Client: What chemical problem does this bacterial Fe/B12 periplasmic-binding domain-containing protein pose for a minibinder?

Target: MMSKMVRHAALGLAIGCAALQSVHLQAAGPARIVSTSPSITETLFALGLGDRVVGVSAFCRFPPEVLRLPKVGTFLKPDAELIAGLRPDLVVVHELSTGIDRRLISLRIPFVVVDRGTLASVFSSIRQIGAGAGVPARADSLVADIERRLDAVRRAASAAPHPRVLFIIGRNPGTLADLVAVGPGSYINDLIEIAGGTNVLAITGQPEYPRISMETVLRLDPDVIVDTVDMGETEAERRLRQPINERLWSGYGTLTAVKTRRLHAATTDALVVPGPRVVDAAEWVAALLRERSGR

Starting binder: SIREFLFANIPFAEGELLELFEILFPGDEEAQAKYLKSKEKYRKKGISARAALRMFLRKEIDKNPEEADKRFDEYLRNQ

Predicted complex (target, then binder):
Amino acid sequence: MMSKMVRHAALGLAIGCAALQSVHLQAAGPARIVSTSPSITETLFALGLGDRVVGVSAFCRFPPEVLRLPKVGTFLKPDAELIAGLRPDLVVVHELSTGIDRRLISLRIPFVVVDRGTLASVFSSIRQIGAGAGVPARADSLVADIERRLDAVRRAASAAPHPRVLFIIGRNPGTLADLVAVGPGSYINDLIEIAGGTNVLAITGQPEYPRISMETVLRLDPDVIVDTVDMGETEAERRLRQPINERLWSGYGTLTAVKTRRLHAATTDALVVPGPRVVDAAEWVAALLRERSGR
Amino acid sequence: SIREFLFANIPFAEGELLELFEILFPGDEEAQAKYLKSKEKYRKKGISARAALRMFLRKEIDKNPEEADKRFDEYLRNQ
């Protein structure tokens, strides 16, 4: 019976160690979380952690309750002293905040680094934040839900024509000079493809954001044009862009998208904040592409 | 590149774009004066300060993209 007494002593130590780990993981899971960017904030709230968020970056606006939270600097200049003053037990940063990570190490504040800017980084960020915040099962469920809903968008679009889409993200304001469009490898390119469109600039060798001329636009003759330049901060402001953009493009009445009134200002900022609202962005593009099919 | 970074971050508020301005043109009174003239020109056309600043930054980056990339990379390393 030597093995039973050794098992009881070893079991006592294993139980003690497991109990400390379990209490640490369950009871000590982060209670005070600081977000340093809009996409991180949206992810934390989508994970059901909104009641644990004690600080956000200065320009976080979604969901609306974050407007009342303390600000800890901006995306480019997070303020380690403001962060420390909130006594967080987790800070979520992205790769471009390299200096803040060294400051958080010296202050002994735990942090998670997330990537951003692509569809793939949306999924990896949700999982990284979920693991760091002690809710990995919620993260897996959220990713699975997003993937299911994106697949539903893709399936609904597969039976319809695939309109040829040009997506404009840059130009000289008030003109059609110096156009910058969406190319391959970008977040928005992935949304176009999921929504059942064909990006006219998704050509091997093109950069993510090609500069194009109006001569190129005329030659491509897309079925749909989306123009996000000078996008408003509220949905109401974004809707005001539509008649302005229609007037701007009106001189090019030979374009199919102009003749058929398929020139659109973006009405949702989900298009430009890569995060858990990616399904809303994909659905917005899909609805836009279906307008001429009788919805 | 800094150009691609600017376009990948469309939702930058005016304040964040001003911070990028200071990163790229630290203490540059001439650049500041040129921006303020451009801002007023676009305001008269009903163009937002944010859009005017984003376009100004893009144009200045395009004039010397290697120097702009260098300054931004130096900023990131020193943070």
């Amino acid at each position: 019976m030597m093995s039973k007494m050794v098992r009881h002593a070893a079991l006592g130590l294993a139980i003690g160690c497991a109990a400390l780990q379990s209490v640490h993981l369950q009871a000590a899971g982060p209670a005070r979380i600081v977000s340093t960017s809009p996409s991180i904030t949206e992810t934390l709230f989508a994970l059901g952690l909104g009641d644990r968020v004690v600080g956000v970056s200065a320009f976080c606006r979604f969901p609306p309750e974050v407007l009342r939270l303390p600000k800890v600097g901006t995306f480019l200049k997070p303020d380690a002293e403001l962060i420390a003053g909130l006594r967080p037990d987790l800070v979520v940063v992205h790769e471009l905040s390299t200096g803040i990570d060294r400051r958080l190490i010296s202050l002994r504040i735990p942090f998670v680094v997330v990537d951003r800017g692509t569809l793939a980084s949306v999924f990896s960020s949700i999982r990284q934040i979920g693991a760091g915040a002690g809710v990995p099962a919620r993260a897996d469920s959220l990713v699975a839900d997003i993937e299911r809903r994106l697949d539903a968008v893709r399936r609904a679009a597969s039976a319809a024509p695939h309109p040829r889409v040009l997506f404009i993200i840059g130009r000289n304001p008030g003109t059609l000079a110096d156009l910058v469009a969406v190319g391959p490898g970008s977040y928005i390119n992935d949304l176009i493809e999921i929504a059942g469109g064909t990006n006219v600039l998704a050509i091997t060798g093109q950069p993510e954001y090609p500069r194009i001329s109006m001569e190129t636009v005329l030659r491509l003759d897309p079925d749909v044009i989306v123009d996000t330049v000078d996008m408003g901060e509220t949905e109401a402001e974004r809707r005001l862009r539509q008649p302005i953009n229609e007037r701007l493009w009106s001189g090019y009445g030979t374009l199919t998208a102009v003749k058929t009134r398929r020139l659109h200002a973006a009405t949702t900022d989900a298009l430009v904040v890569p995060g858990p609202r990616v399904v809303d962005a994909a659905e917005w593009v899909a609805a836009l592409l279906r307008e001429r099919s009788g919805r | 590149s800094i150009r691609e970074f600017l376009f990948a971050n469309i939702p930058f508020a005016e304040g964040e774009l001003l911070e990028l301005f200071e990163i790229l043109f630290p203490g540059d009174e001439e650049a500041q004066a040129k921006y303020l003239k451009s801002k007023e020109k676009y305001r008269k056309k009903g163009i937002s300060a944010r859009a005017a600043l984003r376009m100004f930054l893009r144009k200045e980056i395009d004039k010397n993209p290697e120097e702009a990339d260098k300054r931004f990379d130096e900023y990131l390393r020193n943070q």

Consultant: The site is built mostly from loops that mix hydrophobic and charged side chains, so a binder must cover greasy patches while satisfying the polar groups beside them. All structures and binding effects here are computed, not measured, and may be mistaken.

Client: What happens with Gly15Ile, Ile47Lys and Asp62Tyr together?

Consultant: In the starting binder, our baseline, Gly15 grazes target Phe59, Ile47 rests on target Pro173, and Asp62 forms a salt bridge with target Arg211. Computed binding goes down sharply. No reliable pose emerges, so the new contacts are unknown. Crowding or a lost charge pair could contribute, but no single substitution can be blamed.

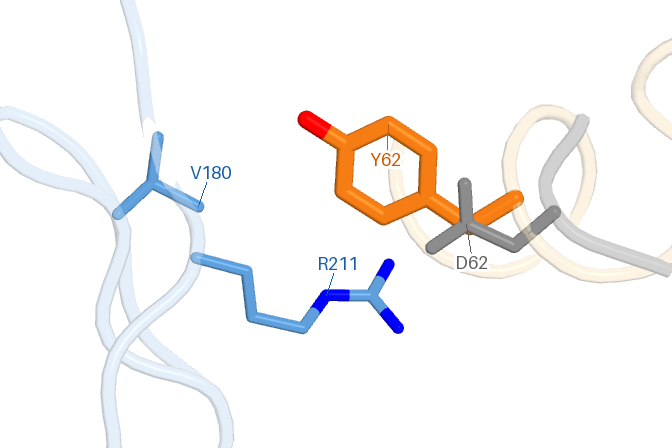
Asp62Tyr, laid onto the baseline pose near target Val180 and Arg211, with the old side chain gray, the new one orange and target residues blue. In every panel, a dashed line is a polar contact in that particular model; only those that persist from model to model count as bonds in the text.

Client: And Ile10Asn, Glu16Arg and Ile47Lys?

Consultant: Binder Ile10 sits in a loop against target Ile169 and Val272, while Glu16 meets target Phe59 and Ile47 meets target Pro173. This variant is far inferior by the score and has no dependable pose. Putting polar groups in place of two hydrophobic contacts may be costly, though the charge reversal could matter too.

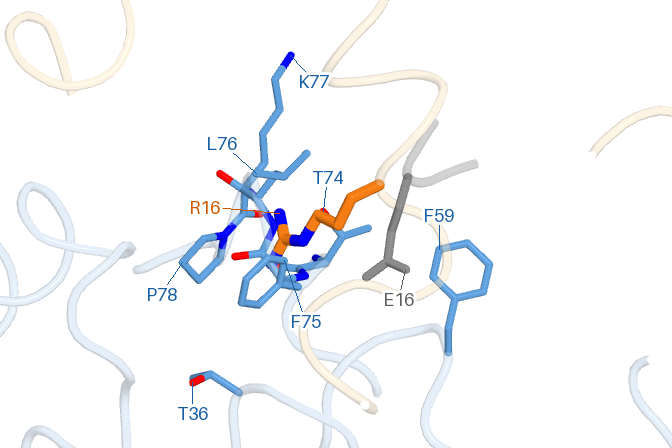
Glu16Arg, laid onto the baseline pose near target Phe59, Thr74, Phe75 and Lys77.

Client: How about Arg3Tyr, Glu19Trp and Tyr42Trp?

Consultant: Binder Arg3 hydrogen-bonds to the backbone of target Tyr209, Glu19 hydrogen-bonds to target Thr74, and Tyr42 just brushes target Pro173. The combination is predicted to be severely damaging. It cannot be placed with confidence, so lost hydrogen bonds and excess bulk are only possible explanations.

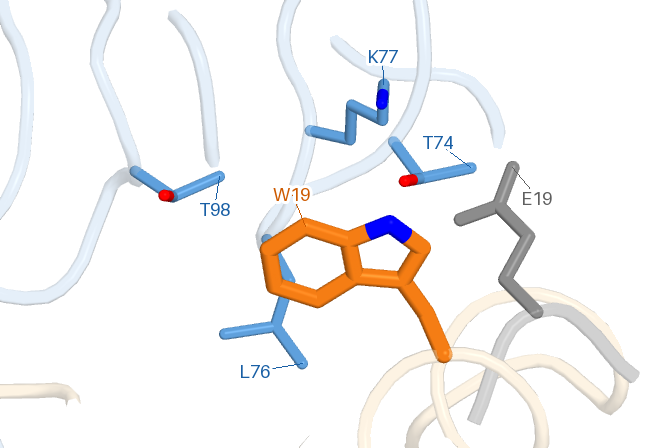
Glu19Trp beside target Thr74, Leu76, Lys77 and Thr98.

Client: What does Glu19Leu do alone?

Consultant: Glu19, on the binder's second helix, lies against target Thr74 and Lys77 and makes that hydrogen bond. The variant is expected to be a weaker binder. Its pose is uncertain, but leucine's side chain cannot hydrogen-bond, which suggests that this spot prefers a polar group.

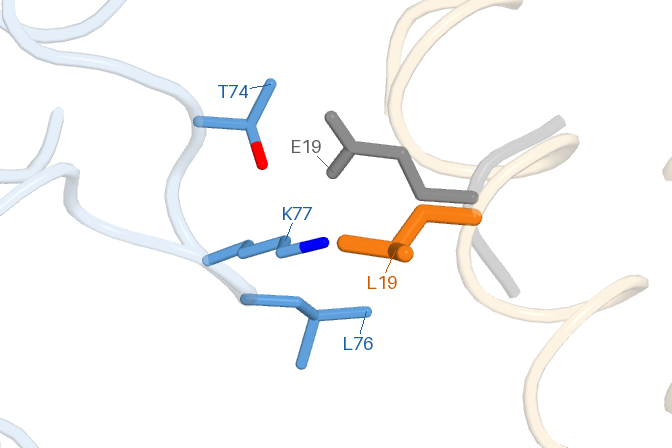
Glu19Leu beside target Thr74, Leu76 and Lys77.

Client: What about Glu16Pro, Ala51Lys and Met55Ala?

Consultant: Binder Glu16 leans on target Phe59. On the binder's fourth helix, Ala51 touches target Pro173 and Asp230, and Met55 touches target Asn172 and Pro173. Computed binding drops steeply, so the starting design remains the baseline. There is no trustworthy pose. Proline might disturb the second helix, lysine might crowd the interface and alanine might leave a gap, but these effects cannot be separated.

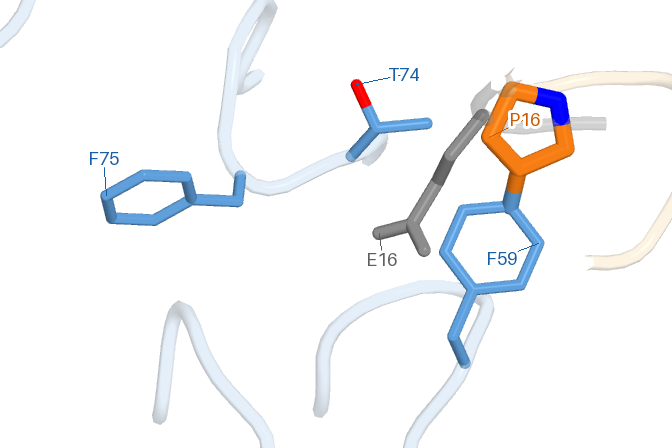
Glu16Pro near target Phe59, Thr74 and Phe75.

Client: And Met55Tyr by itself?

Consultant: Met55 lies against the target loop carrying Asn172 and Pro173. This variant is far superior by the score and becomes the baseline. Tyr55 keeps those contacts, reaches target Arg171 and Asp178, and hydrogen-bonds to Asp178. Binder Tyr42 also settles onto Pro173 and gains a hydrogen bond to Asn172, while binder Arg58 loses its bond to that residue. Tyrosine probably suits this loop because its ring covers surface while its hydroxyl satisfies a carboxylate.

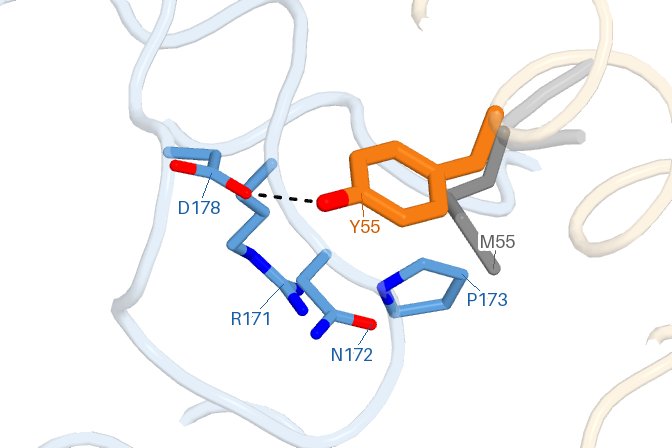
Met55Tyr with target Arg171, Asn172, Pro173 and Asp178.

Client: What does Leu76Phe do on the binder's fifth helix?

Consultant: Binder Leu76 contacts target Ser97 and Thr98, and its backbone hydrogen-bonds to target Arg102. Computed binding is essentially unchanged, and leucine stays. The backbone bond survives, but the side-chain packing is lost, as is binder Arg3's bond to target Tyr209. That packing seems to contribute little.

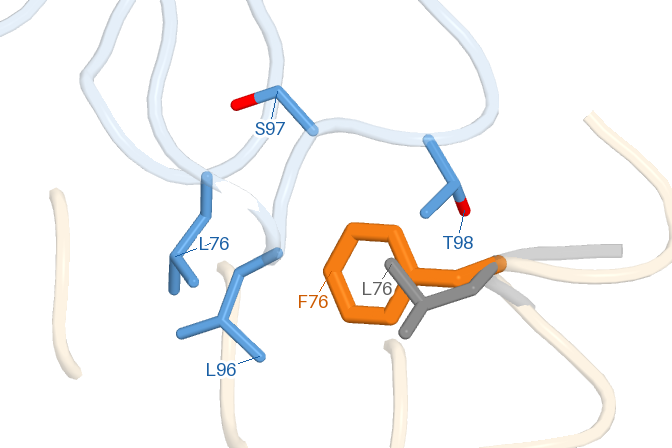
Binder Leu76Phe near the target's Leu76, Leu96, Ser97 and Thr98.

Client: How do Glu4Asn, Pro11Gly and Glu19Asp fare?

Consultant: Binder Glu4 sits near the like-charged target Glu208, Pro11 rests on target Val272, and Glu19 bonds to target Thr74. The variant is expected to be a stronger binder, and all three substitutions join Tyr55 in the baseline.

Asn4 now lies against target Tyr209, while Gly11 hardly reaches Val272. Asp19 keeps the Thr74 bond and adds contact with target Leu76. Elsewhere, binder Ile10 reaches target Thr228, but target Arg211 loses its salt bridge with binder Asp62 and has the positive binder Arg58 nearby. Relief of repulsion at position 4 may help, as may the shorter acid or a more flexible loop, but none is isolated.

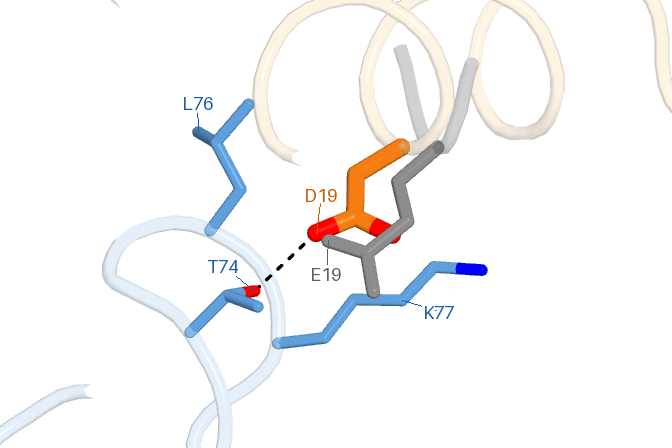
Glu19Asp with target Thr74, Leu76 and Lys77.

Client: What if Asp19Asn removes that charge?

Consultant: Binder Asp19 touches target Thr74, Leu76 and Lys77. The substitution is predicted to be tolerated, with no clear gain, so aspartate stays. Asn19 makes the same contacts, including the Thr74 hydrogen bond. Taken with the leucine result, this suggests that hydrogen bonding matters more here than negative charge.

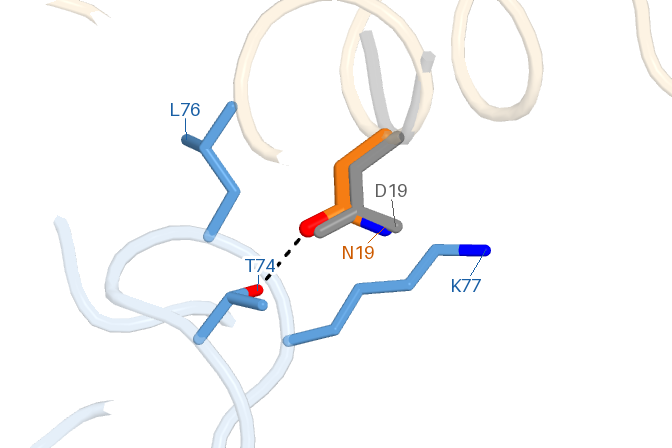
Asp19Asn with target Thr74, Leu76 and Lys77.

Client: And Ala8Gly, Ile10Leu and Ala51Glu?

Consultant: Binder Ala8 skims target Tyr209, Ile10 contacts target Ile169, Thr228 and Val272, and Ala51 meets target Pro173 and Asp230. The variant is about level by the score and is not carried forward.

Gly8 remains marginal, and Leu10 keeps Ile169 and Val272 but loses Thr228. Glu51 adds target Val229 and bonds to the backbone of Asp230, while approaching its negative side chain. Binder Ser48 and Arg54 gain hydrogen bonds to Asp230 and Ile169, respectively. The new bonds may be offset by repulsion and lost packing.

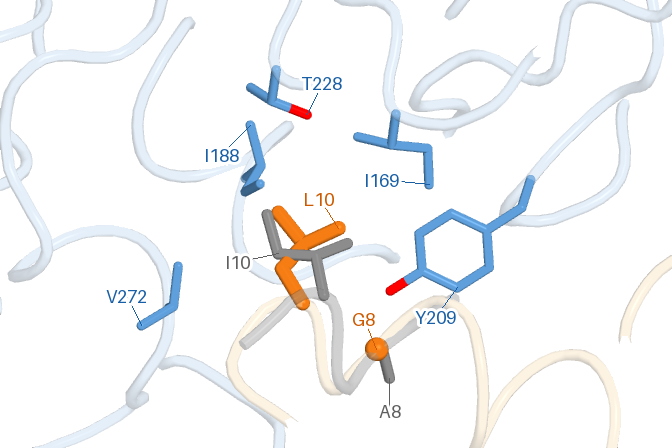
Ile10Leu and Ala8Gly among target Ile169, Ile188, Tyr209, Thr228 and Val272.

Client: What about Phe5Tyr?

Consultant: Phe5, on the binder's first helix, nestles against target Phe75 and Leu76. Computed binding holds steady, and the baseline is kept. Tyr5 retains both contacts and adds target Leu96, but its hydroxyl finds no hydrogen-bond partner on the target, which may explain the lack of benefit.

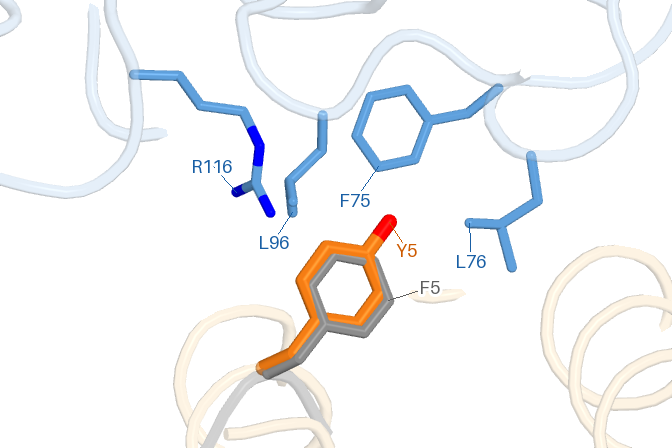
Phe5Tyr near target Phe75, Leu76, Leu96 and Arg116.

Client: And Ile47Val?

Consultant: Ile47 sits in a binder loop against target Pro173. Shortening it is predicted to be tolerated, though isoleucine stays in the baseline. Val47 still touches Pro173, binder Ser48 gains a backbone bond to target Asp230, and binder Asp62 regains its salt bridge with target Arg211. A smaller hydrophobic side chain appears sufficient.

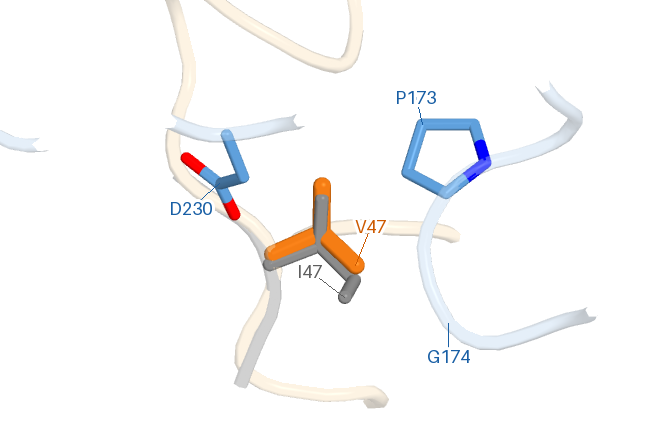
Ile47Val near target Pro173, Gly174 and Asp230.

Client: What does Phe5Val do?

Consultant: It removes the binder ring that meets target Phe75 and Leu76. The variant is neither clearly superior nor inferior by the score, so phenylalanine remains. Val5 gives up both contacts and touches target Leu96 instead. Since phenylalanine, tyrosine and valine fare alike, an aromatic ring seems unnecessary here.

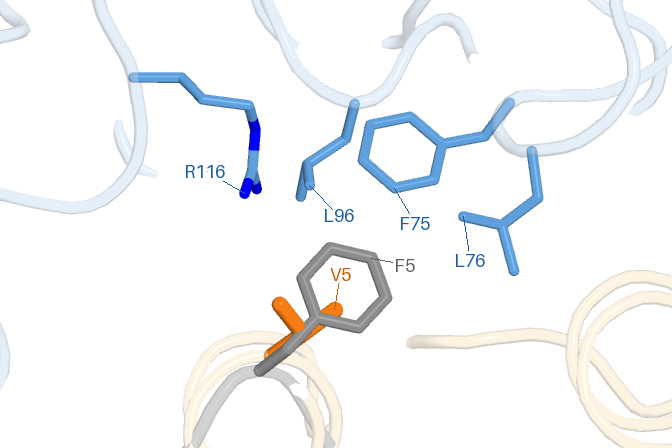
Phe5Val near target Phe75, Leu76, Leu96 and Arg116.

Client: How about Phe7Tyr?

Consultant: Phe7, on the binder's first helix, fits against target Ile169, Val180 and Tyr209. The variant is expected to bind about as well and is not adopted. Tyr7 keeps the same partners, so the ring probably does the work. Binder Arg58 reaches Val180 and the Asp62 salt bridge returns, while binder Leu76 loses target Thr98.

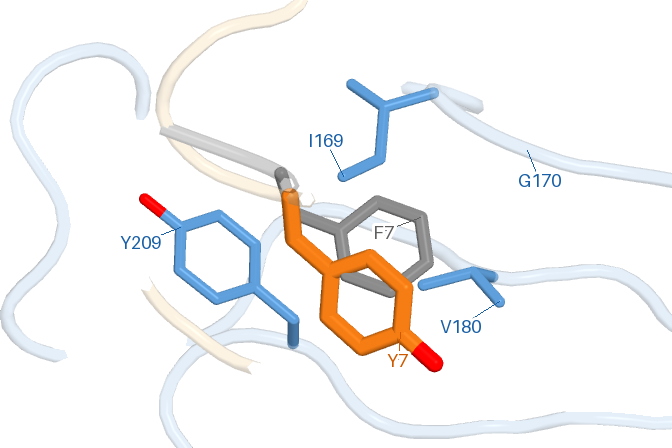
Phe7Tyr with target Ile169, Gly170, Val180 and Tyr209.

Client: Which design is best overall?

Consultant: The one carrying Glu4Asn, Pro11Gly, Glu19Asp and Met55Tyr. It is expected to be a much stronger binder than the start, and its interface is modelled with confidence.

Its sequence: SIRNFLFANIGFAEGELLDLFEILFPGDEEAQAKYLKSKEKYRKKGISARAALRYFLRKEIDKNPEEADKRFDEYLRNQ

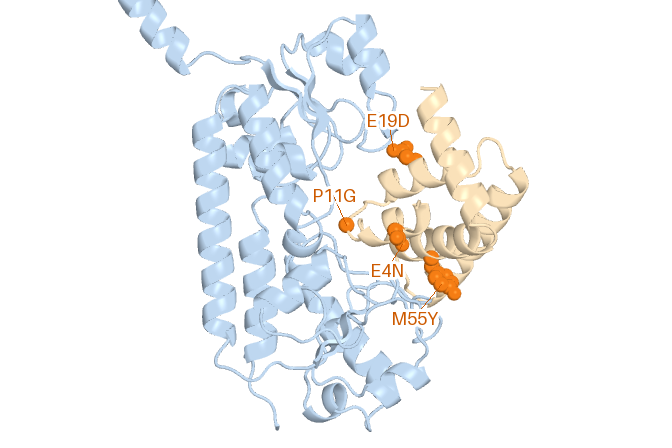
The whole final complex, with the target pale blue, the binder pale orange and side chains that differ from the start as orange spheres.

Client: So what does this target want from a binder?

Consultant: The predictions most clearly favor tyrosine at binder position 55, covering the target loop around Pro173 and bonding to Asp178. At binder position 19 they favor a hydrogen-bonding side chain facing target Thr74, with aspartate and asparagine about equal. Asn4 and Gly11 are supported only in combination with Asp19.

Hydrophobic contacts carry much of the remaining modelled interface: an aromatic ring at binder position 7 and isoleucine or leucine at 10 against target Ile169, and isoleucine or valine at 47 against target Pro173. Binder positions 5 and 76 allow some latitude.

The predictions argue against leucine at 19. More tentatively, because they appear only in combinations, the choices to avoid include tryptophan at 19, asparagine at 10, proline or arginine at 16, lysine at 47 or 51, and alanine at 55.